The target was a YkoP-like domain-containing protein from Bacillus. Its site combined a largely hydrophobic surface, built from helices, with a patch of lysines and arginines on nearby strands and loops.

Target sequence: MIIRIWLIYLWDFLDPVYYCCTRLFHLKLEEKYSVFRVRKTKYRGPDIILSDGSSLKKNDIVIKIHLHNSRLLKQLVHIKSPVSRGRALIRIVGESMPCLALHLEKHPDNDLIKGVIGITMINKGYQILGFERHPLTHRGYILLKQLMQAPIYFLSQPKAKWKDLKDAAPAYLVMTKQQLAAKYRQSLLQQ

Starting minibinder, 65 residues: SFDFISLFDTEDDDPDFKEVKRLLRKMIKAIGGSPILIILLFFLFAGMDDDEEIYALRKLIKAVQ

The predicted pose of the binder on its target:
């Protein structure tokens, strides 16, 4: 417990240096920062058939989403039960979803943007948020992503083993522009 | 000077992924192969896609050279 807490606080201390090296924008709503850092980009993966029958194709314009992991882990580190920790993660991310939806709705390039996408090893609870999951298929890329996500994986899952990481596969989590607006429209109207 | 990045080579590597691997090799050389700094590098880039990794790696390589 104590070593994990020190590593999370060390990460949080280094995070501003990392953030300065990126083109990410940390979303906020009414002076409160969300858990999302985003960038408009081109989708670089294989064609995906989405749940509504539409497709996400290479070079389509999307909002790439990244979680502010150090902030999330600081909120989650004291939760001992894996089930309770997973519920808290989904609740905290869900509280930021209206901010993401508003950002996309007001985006100057809204007409060009197909939706939001993230790459993650999360395999449970994403449906509650409205995401659909599409596995990655490129083996070398998958292996490198698993290795790069290993520190976060083990900090978030204190009892995880290397076998669990090797068996976990990263995947795209996707919501279309229309799905995001439809699910979070009540929150947008109350703004 | 072990090149563990070659463990991720495949026959159908996409150009952006090849560039990420090239830049990772360059950065690892610049930090002297330090395992602690490699772990921190991977920790910082978790969840990025290839074009964001390329941008960030180029900026970091400039900063350490």
């Amino acid at each position: 417990m104590i070593i994990r807490i020190w590593l999370i606080y060390l990460w949080d201390f280094l995070d501003p240096v990392y953030y300065c090296c990126t083109r990410l924008f940390h979303l906020k709503l009414e002076e409160k920062y969300s858990v999302f850092r985003v960038r408009k980009t081109k989708y670089r993966g294989p064609d995906i058939i989405l749940s509504d029958g539409s497709s996400l194709k290479k070079n389509d314009i999307v909002i790439k989403i990244h979680l502010h992991n150090s902030r999330l882990l600081k909120q989650l580190v004291h939760i001992k039960s894996p089930v309770s920790r997973g519920r808290a993660l989904i609740r905290i991310v869900g509280e930021s979803m209206p901010c993401l939806a508003l950002h996309l709705e007001k985006h100057p390039d809204n007409d060009l943007i197909k939706g939001v996408i993230g790459i993650t090893m999360i395999n449970k609870g994403y449906q509650i948020l409205g995401f659909e999951r599409h596995p990655l298929t490129h083996r070398g890329y998958i292996l490198l992503k698993q290795l790069m996500q290993a520190p976060i994986y083990f900090l978030s899952q204190p009892k995880a083993k290397w076998k669990d990481l090797k068996d976990a596969a990263p995947a795209y989590l996707v919501m279309t522009k229309q799905q995001l607006a439809a699910k979070y429209r009540q929150s947008l109207l109350q703004q | 000077s072990f090149d563990f990045i070659s463990l991720f080579d495949t026959e159908d590597d996409d150009p952006d992924f090849k560039e990420v691997k090239r830049l990772l090799r360059k950065m690892i050389k610049a930090i002297g192969g330090s395992p602690i700094l490699i772990i921190l590098l991977f920790f910082l880039f978790a969840g990025m896609d290839d074009d964001e990794e390329i941008y960030a790696l180029r900026k970091l390589i400039k900063a350490v050279q």

The binder's first three helices laid nonpolar side chains on the target's helices, while acidic residues in and just before helix 4 faced the basic patch. All structures and binding changes described here were computed, not observed. Each step made one mutation in the template, meaning the best design so far, and only an improved variant replaced it.

Step 1 was F17Y, and computed binding was essentially unaltered. In binder helix 2, Phe17 had rested against the target's His138, Gly140, Tyr141 and Leu144. Tyrosine still packed on Tyr141 and Leu144, and it hydrogen-bonded to the backbone of Gly140 and Tyr141. Trading some packing for polar contacts apparently came out even, so Phe17 stayed.

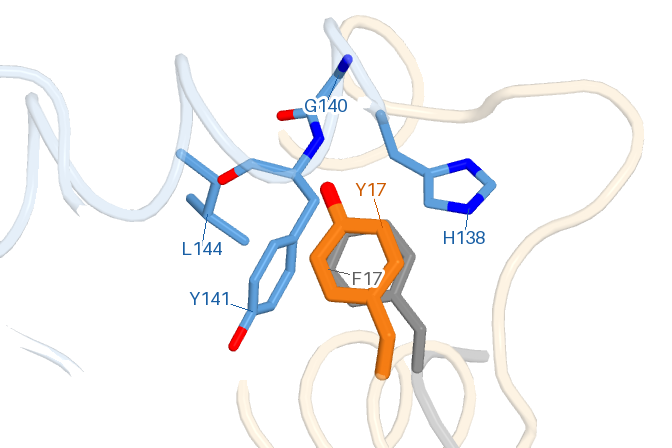
F17Y, with the old side chain in gray, the new one in orange, and target His138, Gly140, Tyr141 and Leu144 in blue. Only one of the repeated predictions is pictured each time, with dashes for its possible hydrogen bonds; the text goes by what most predictions agree on, which may be fewer bonds.

In step 2, the F43M variant was predicted to bind far more strongly. Phe43, in binder helix 3, had contacted the target's Trp11, Pro151, Ile152 and Leu155. Methionine kept these partners and also reached Leu7, while binder Leu40 settled against target Leu10 and Trp11. Some contacts elsewhere lapsed, but a flexible, unbranched chain probably fitted this hydrophobic pocket better than a rigid ring. This variant became the template.

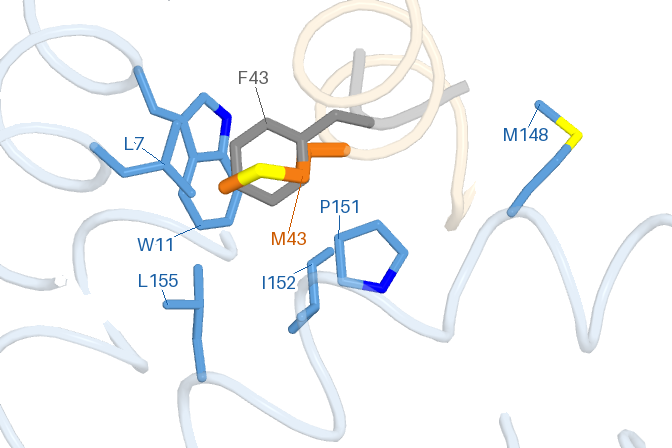
F43M among target Leu7, Trp11, Pro151, Ile152 and Leu155.

With M43I, step 3, the modelled complex was looser than the template's. Isoleucine retained target Trp11, Pro151 and Ile152 but lost Leu7 and Leu155. It is shorter than methionine and branches next to the backbone, which suggested that the pocket rewarded reach and flexibility as well as hydrophobicity. Met43 was kept.

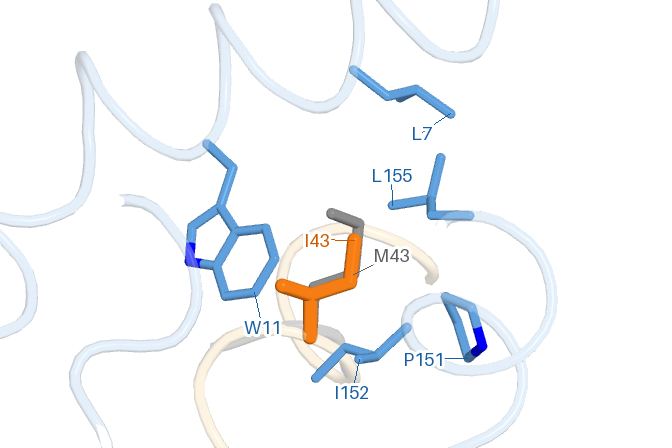
M43I with target Leu7, Trp11, Pro151, Ile152 and Leu155.

Step 4, D49N, gave a predicted affinity similar to the template's. Asp49, in the binder loop before helix 4, had formed a salt bridge with target Lys64. Asparagine hydrogen-bonded to the same lysine and touched target Ile119, so a neutral polar group seemed an adequate substitute for the charge. The template did not change.

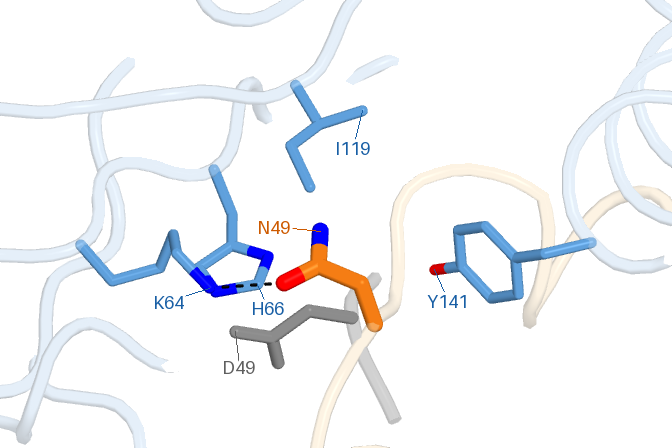
D49N near target Lys64, His66, Ile119 and Tyr141.

For D51L, step 5, the computation again returned about the same binding. Asp51, in binder helix 4, had made salt bridges with target Arg39 and Lys64 and hydrogen bonds with Thr41 and Arg23. Leucine kept only the packing against target Arg44. However, binder Glu52 took up a salt bridge with Lys64, which may have offset the loss. Asp51 remained.

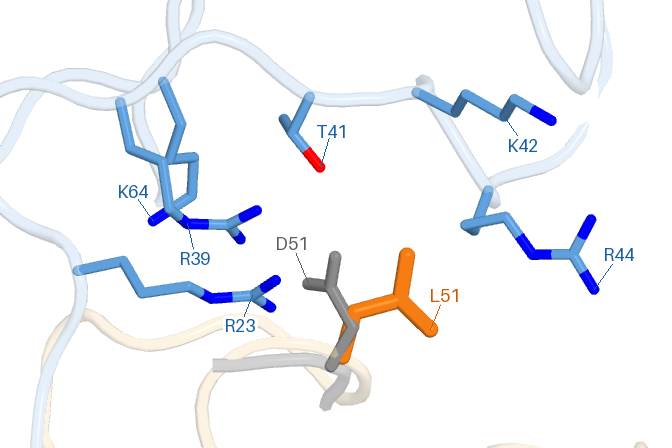
D51L facing target Arg23, Arg39, Thr41, Arg44 and Lys64.

The T10L variant of step 6 was expected to bind more weakly. Thr10, in the loop after binder helix 1, only grazed the target near His138 and Gly140, and leucine made similarly faint contact. Meanwhile, binder Phe8 lost its packing on target Leu143, Leu144 and Leu147. The cost therefore probably arose from disturbing a neighbour, and the mutation was dropped.

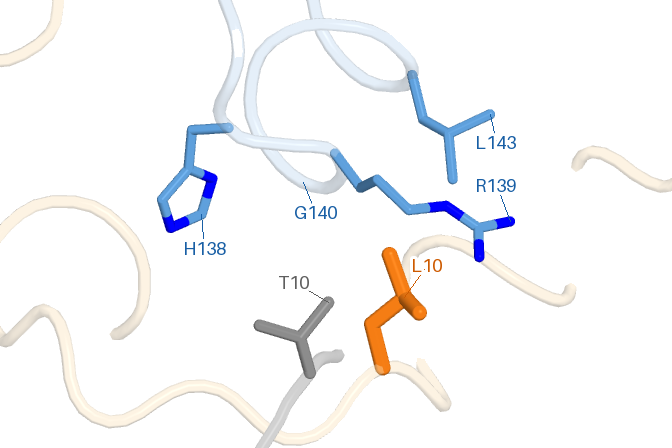
T10L beside target His138, Arg139, Gly140 and Leu143.

Step 7 introduced F17W, and the predicted complex was far looser than the template's. Tryptophan met the same target residues as phenylalanine, so its own contacts did not explain the result. Binder Phe4 and Leu40 did lose contact with target Leu147 and Trp11, respectively. Perhaps a site that accepted tyrosine's hydroxyl could hold a fused ring only by shifting the binder. Phe17 was retained.

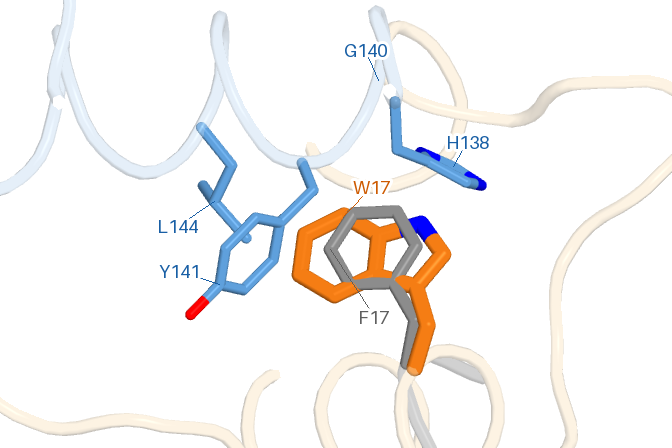
F17W against target His138, Gly140, Tyr141 and Leu144.

For E52W, step 8, predicted affinity was much lower. Glu52, in binder helix 4, had formed salt bridges with target Arg23 and Arg39 and packed against target Leu24. The variant could not be placed reliably on the target, so its contacts were unknown. Replacing an acid with a bulky neutral ring among arginines plausibly spoiled both charge pairing and fit. Glu52 stayed.

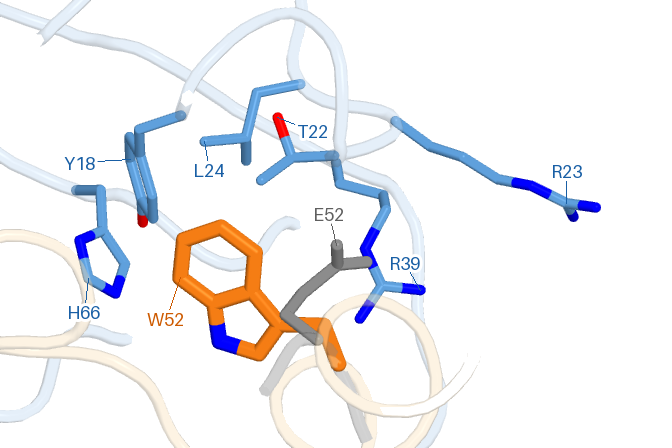
E52W with target Tyr18, Arg23, Leu24, Arg39 and His66.

Step 9 was D13P, for which weaker binding was computed. The binder's loop residue Asp13 had hydrogen-bonded to target His138, whereas proline merely leaned against it. Proline has no polar side chain and restricts the backbone, and either property could have been responsible. It was not carried forward.

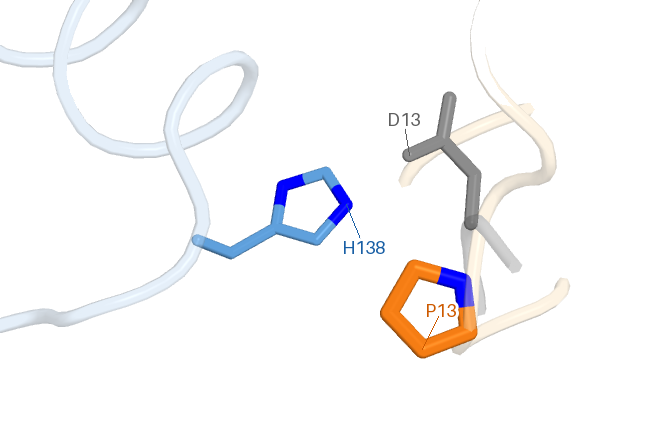
D13P near target His138, with the old binder laid onto the new pose.

In step 10, the D12A variant was predicted to bind less strongly than the template. Both aspartate and alanine at this binder loop position scarcely reached target His138, so the contacts offered no explanation. Aspartate often stabilizes turns and may have helped shape the loop. Asp12 was kept.

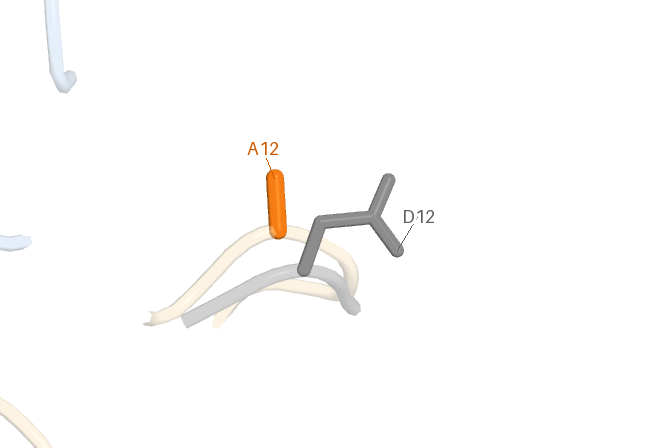
D12A, with no target residue close enough to be drawn.

The complex bearing D16Q, step 11, was modelled as about as tight as the template's. Asp16, in binder helix 2, had formed a salt bridge with target Arg44, which glutamine only brushed. Either that pair contributed little, or new packing of binder Leu24 and Phe45 on target Met148 compensated. The template stood.

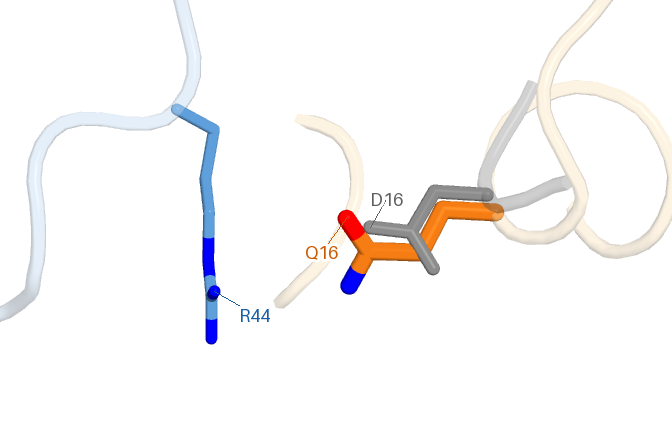
D16Q opposite target Arg44.

Step 12, D50P, had a higher predicted affinity than the template. Both residues packed on target Tyr141 from the start of binder helix 4, a place where helices accept proline well. Nearby, the backbones of binder Ala46 and Gly47 gained hydrogen bonds to target Lys145 and Lys64, respectively, although binder Phe4 and Leu40 lost some packing. Proline may have steadied the preceding loop in a useful shape. The template now carried F43M/D50P.

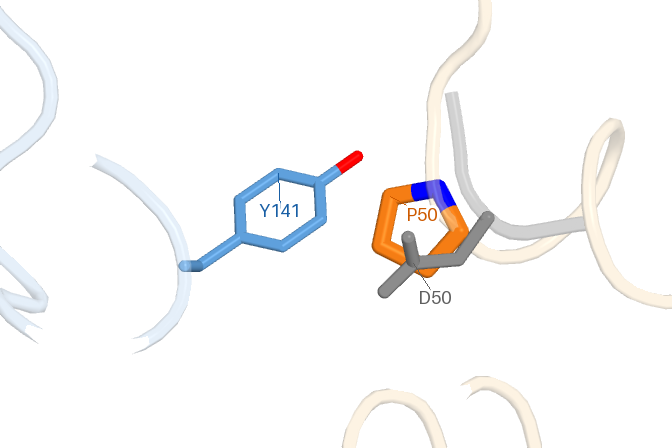
D50P next to target Tyr141.

Computed binding for I39V, step 13, was about unchanged. Ile39, in binder helix 3, lay against target Pro151, and valine did the same. The extra carbon of isoleucine seemed dispensable, but with nothing gained, Ile39 remained.

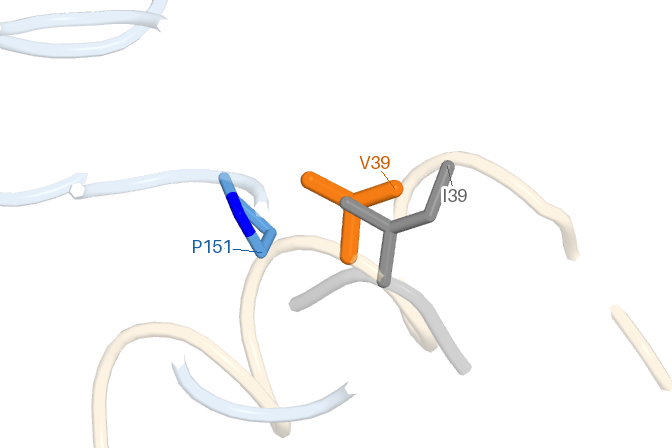
I39V alongside target Pro151.

The E53Q variant of step 14 was predicted to bind far more weakly. Glu53, in binder helix 4, had made a salt bridge with target Lys145, hydrogen-bonded to Tyr141, and packed on Tyr141 and Met148. Glutamine preserved only the Met148 contact. Because the two side chains are nearly the same size, the missing charge was the likely cause. Glu53 was retained.

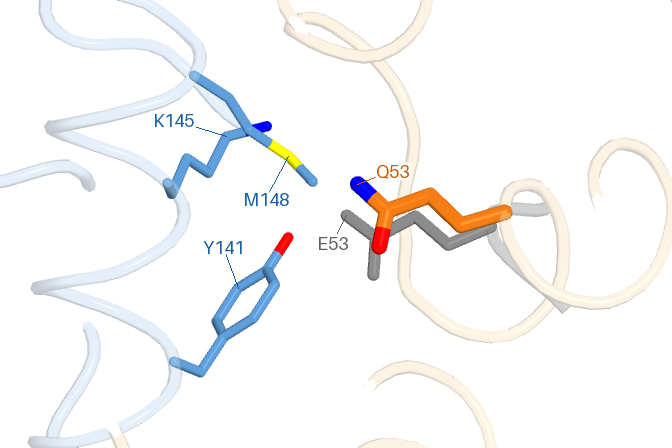
E53Q among target Tyr141, Lys145 and Met148.

With D14P, step 15, the modelled complex was tighter than the template's. Asp14, in the loop before binder helix 2, had no persistent target contact in the template. Proline packed on target His138 and may also have stiffened the loop, which apparently outweighed losing the salt bridge between binder Asp16 and target Arg44. The mutation was adopted.

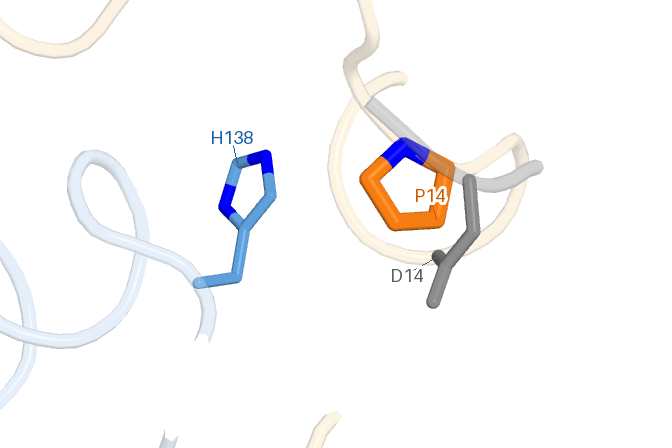
D14P beside target His138.

The best design overall was thus F43M/D50P/D14P. It was predicted to bind far better than the starting design, with a confidently modelled interface.

Final sequence: SFDFISLFDTEDDPPDFKEVKRLLRKMIKAIGGSPILIILLFMLFAGMDPDEEIYALRKLIKAVQ

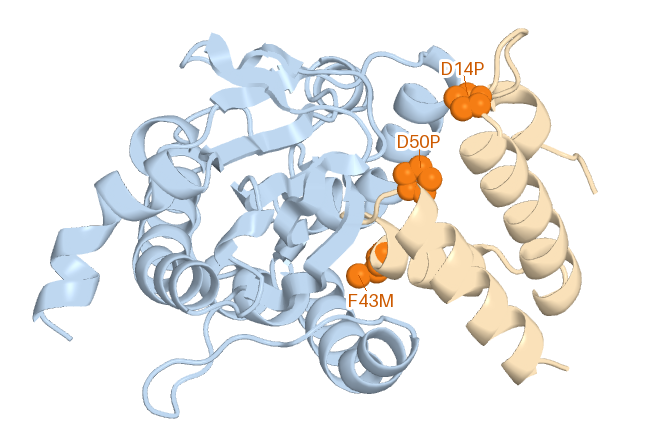
The whole final complex, with the target in pale blue, the binder in pale orange, and the side chains that differ from the start as orange spheres.

Taken together, the predictions favored a binder that matched the target's hydrophobic helices in shape and its basic residues in charge. On the hydrophobic side, binder position 43 did best with long, flexible methionine rather than phenylalanine or isoleucine. Position 17 suited a single aromatic ring, and position 39 accepted isoleucine or valine. On the polar side, the predictions favored Glu52 facing target Arg39 and Lys64, and Glu53 facing target Lys145 and Tyr141, whereas the binder's acids at 16, 49 and 51 could each be replaced with little effect.

Proline was favored at binder positions 14 and 50, against target His138 and Tyr141, but not at 13. The changes to avoid were tryptophan at 17 or 52, loss of the charge at 53, and nonpolar replacements for the binder's Thr10, Asp12 and Asp13, however lightly that loop touched the target.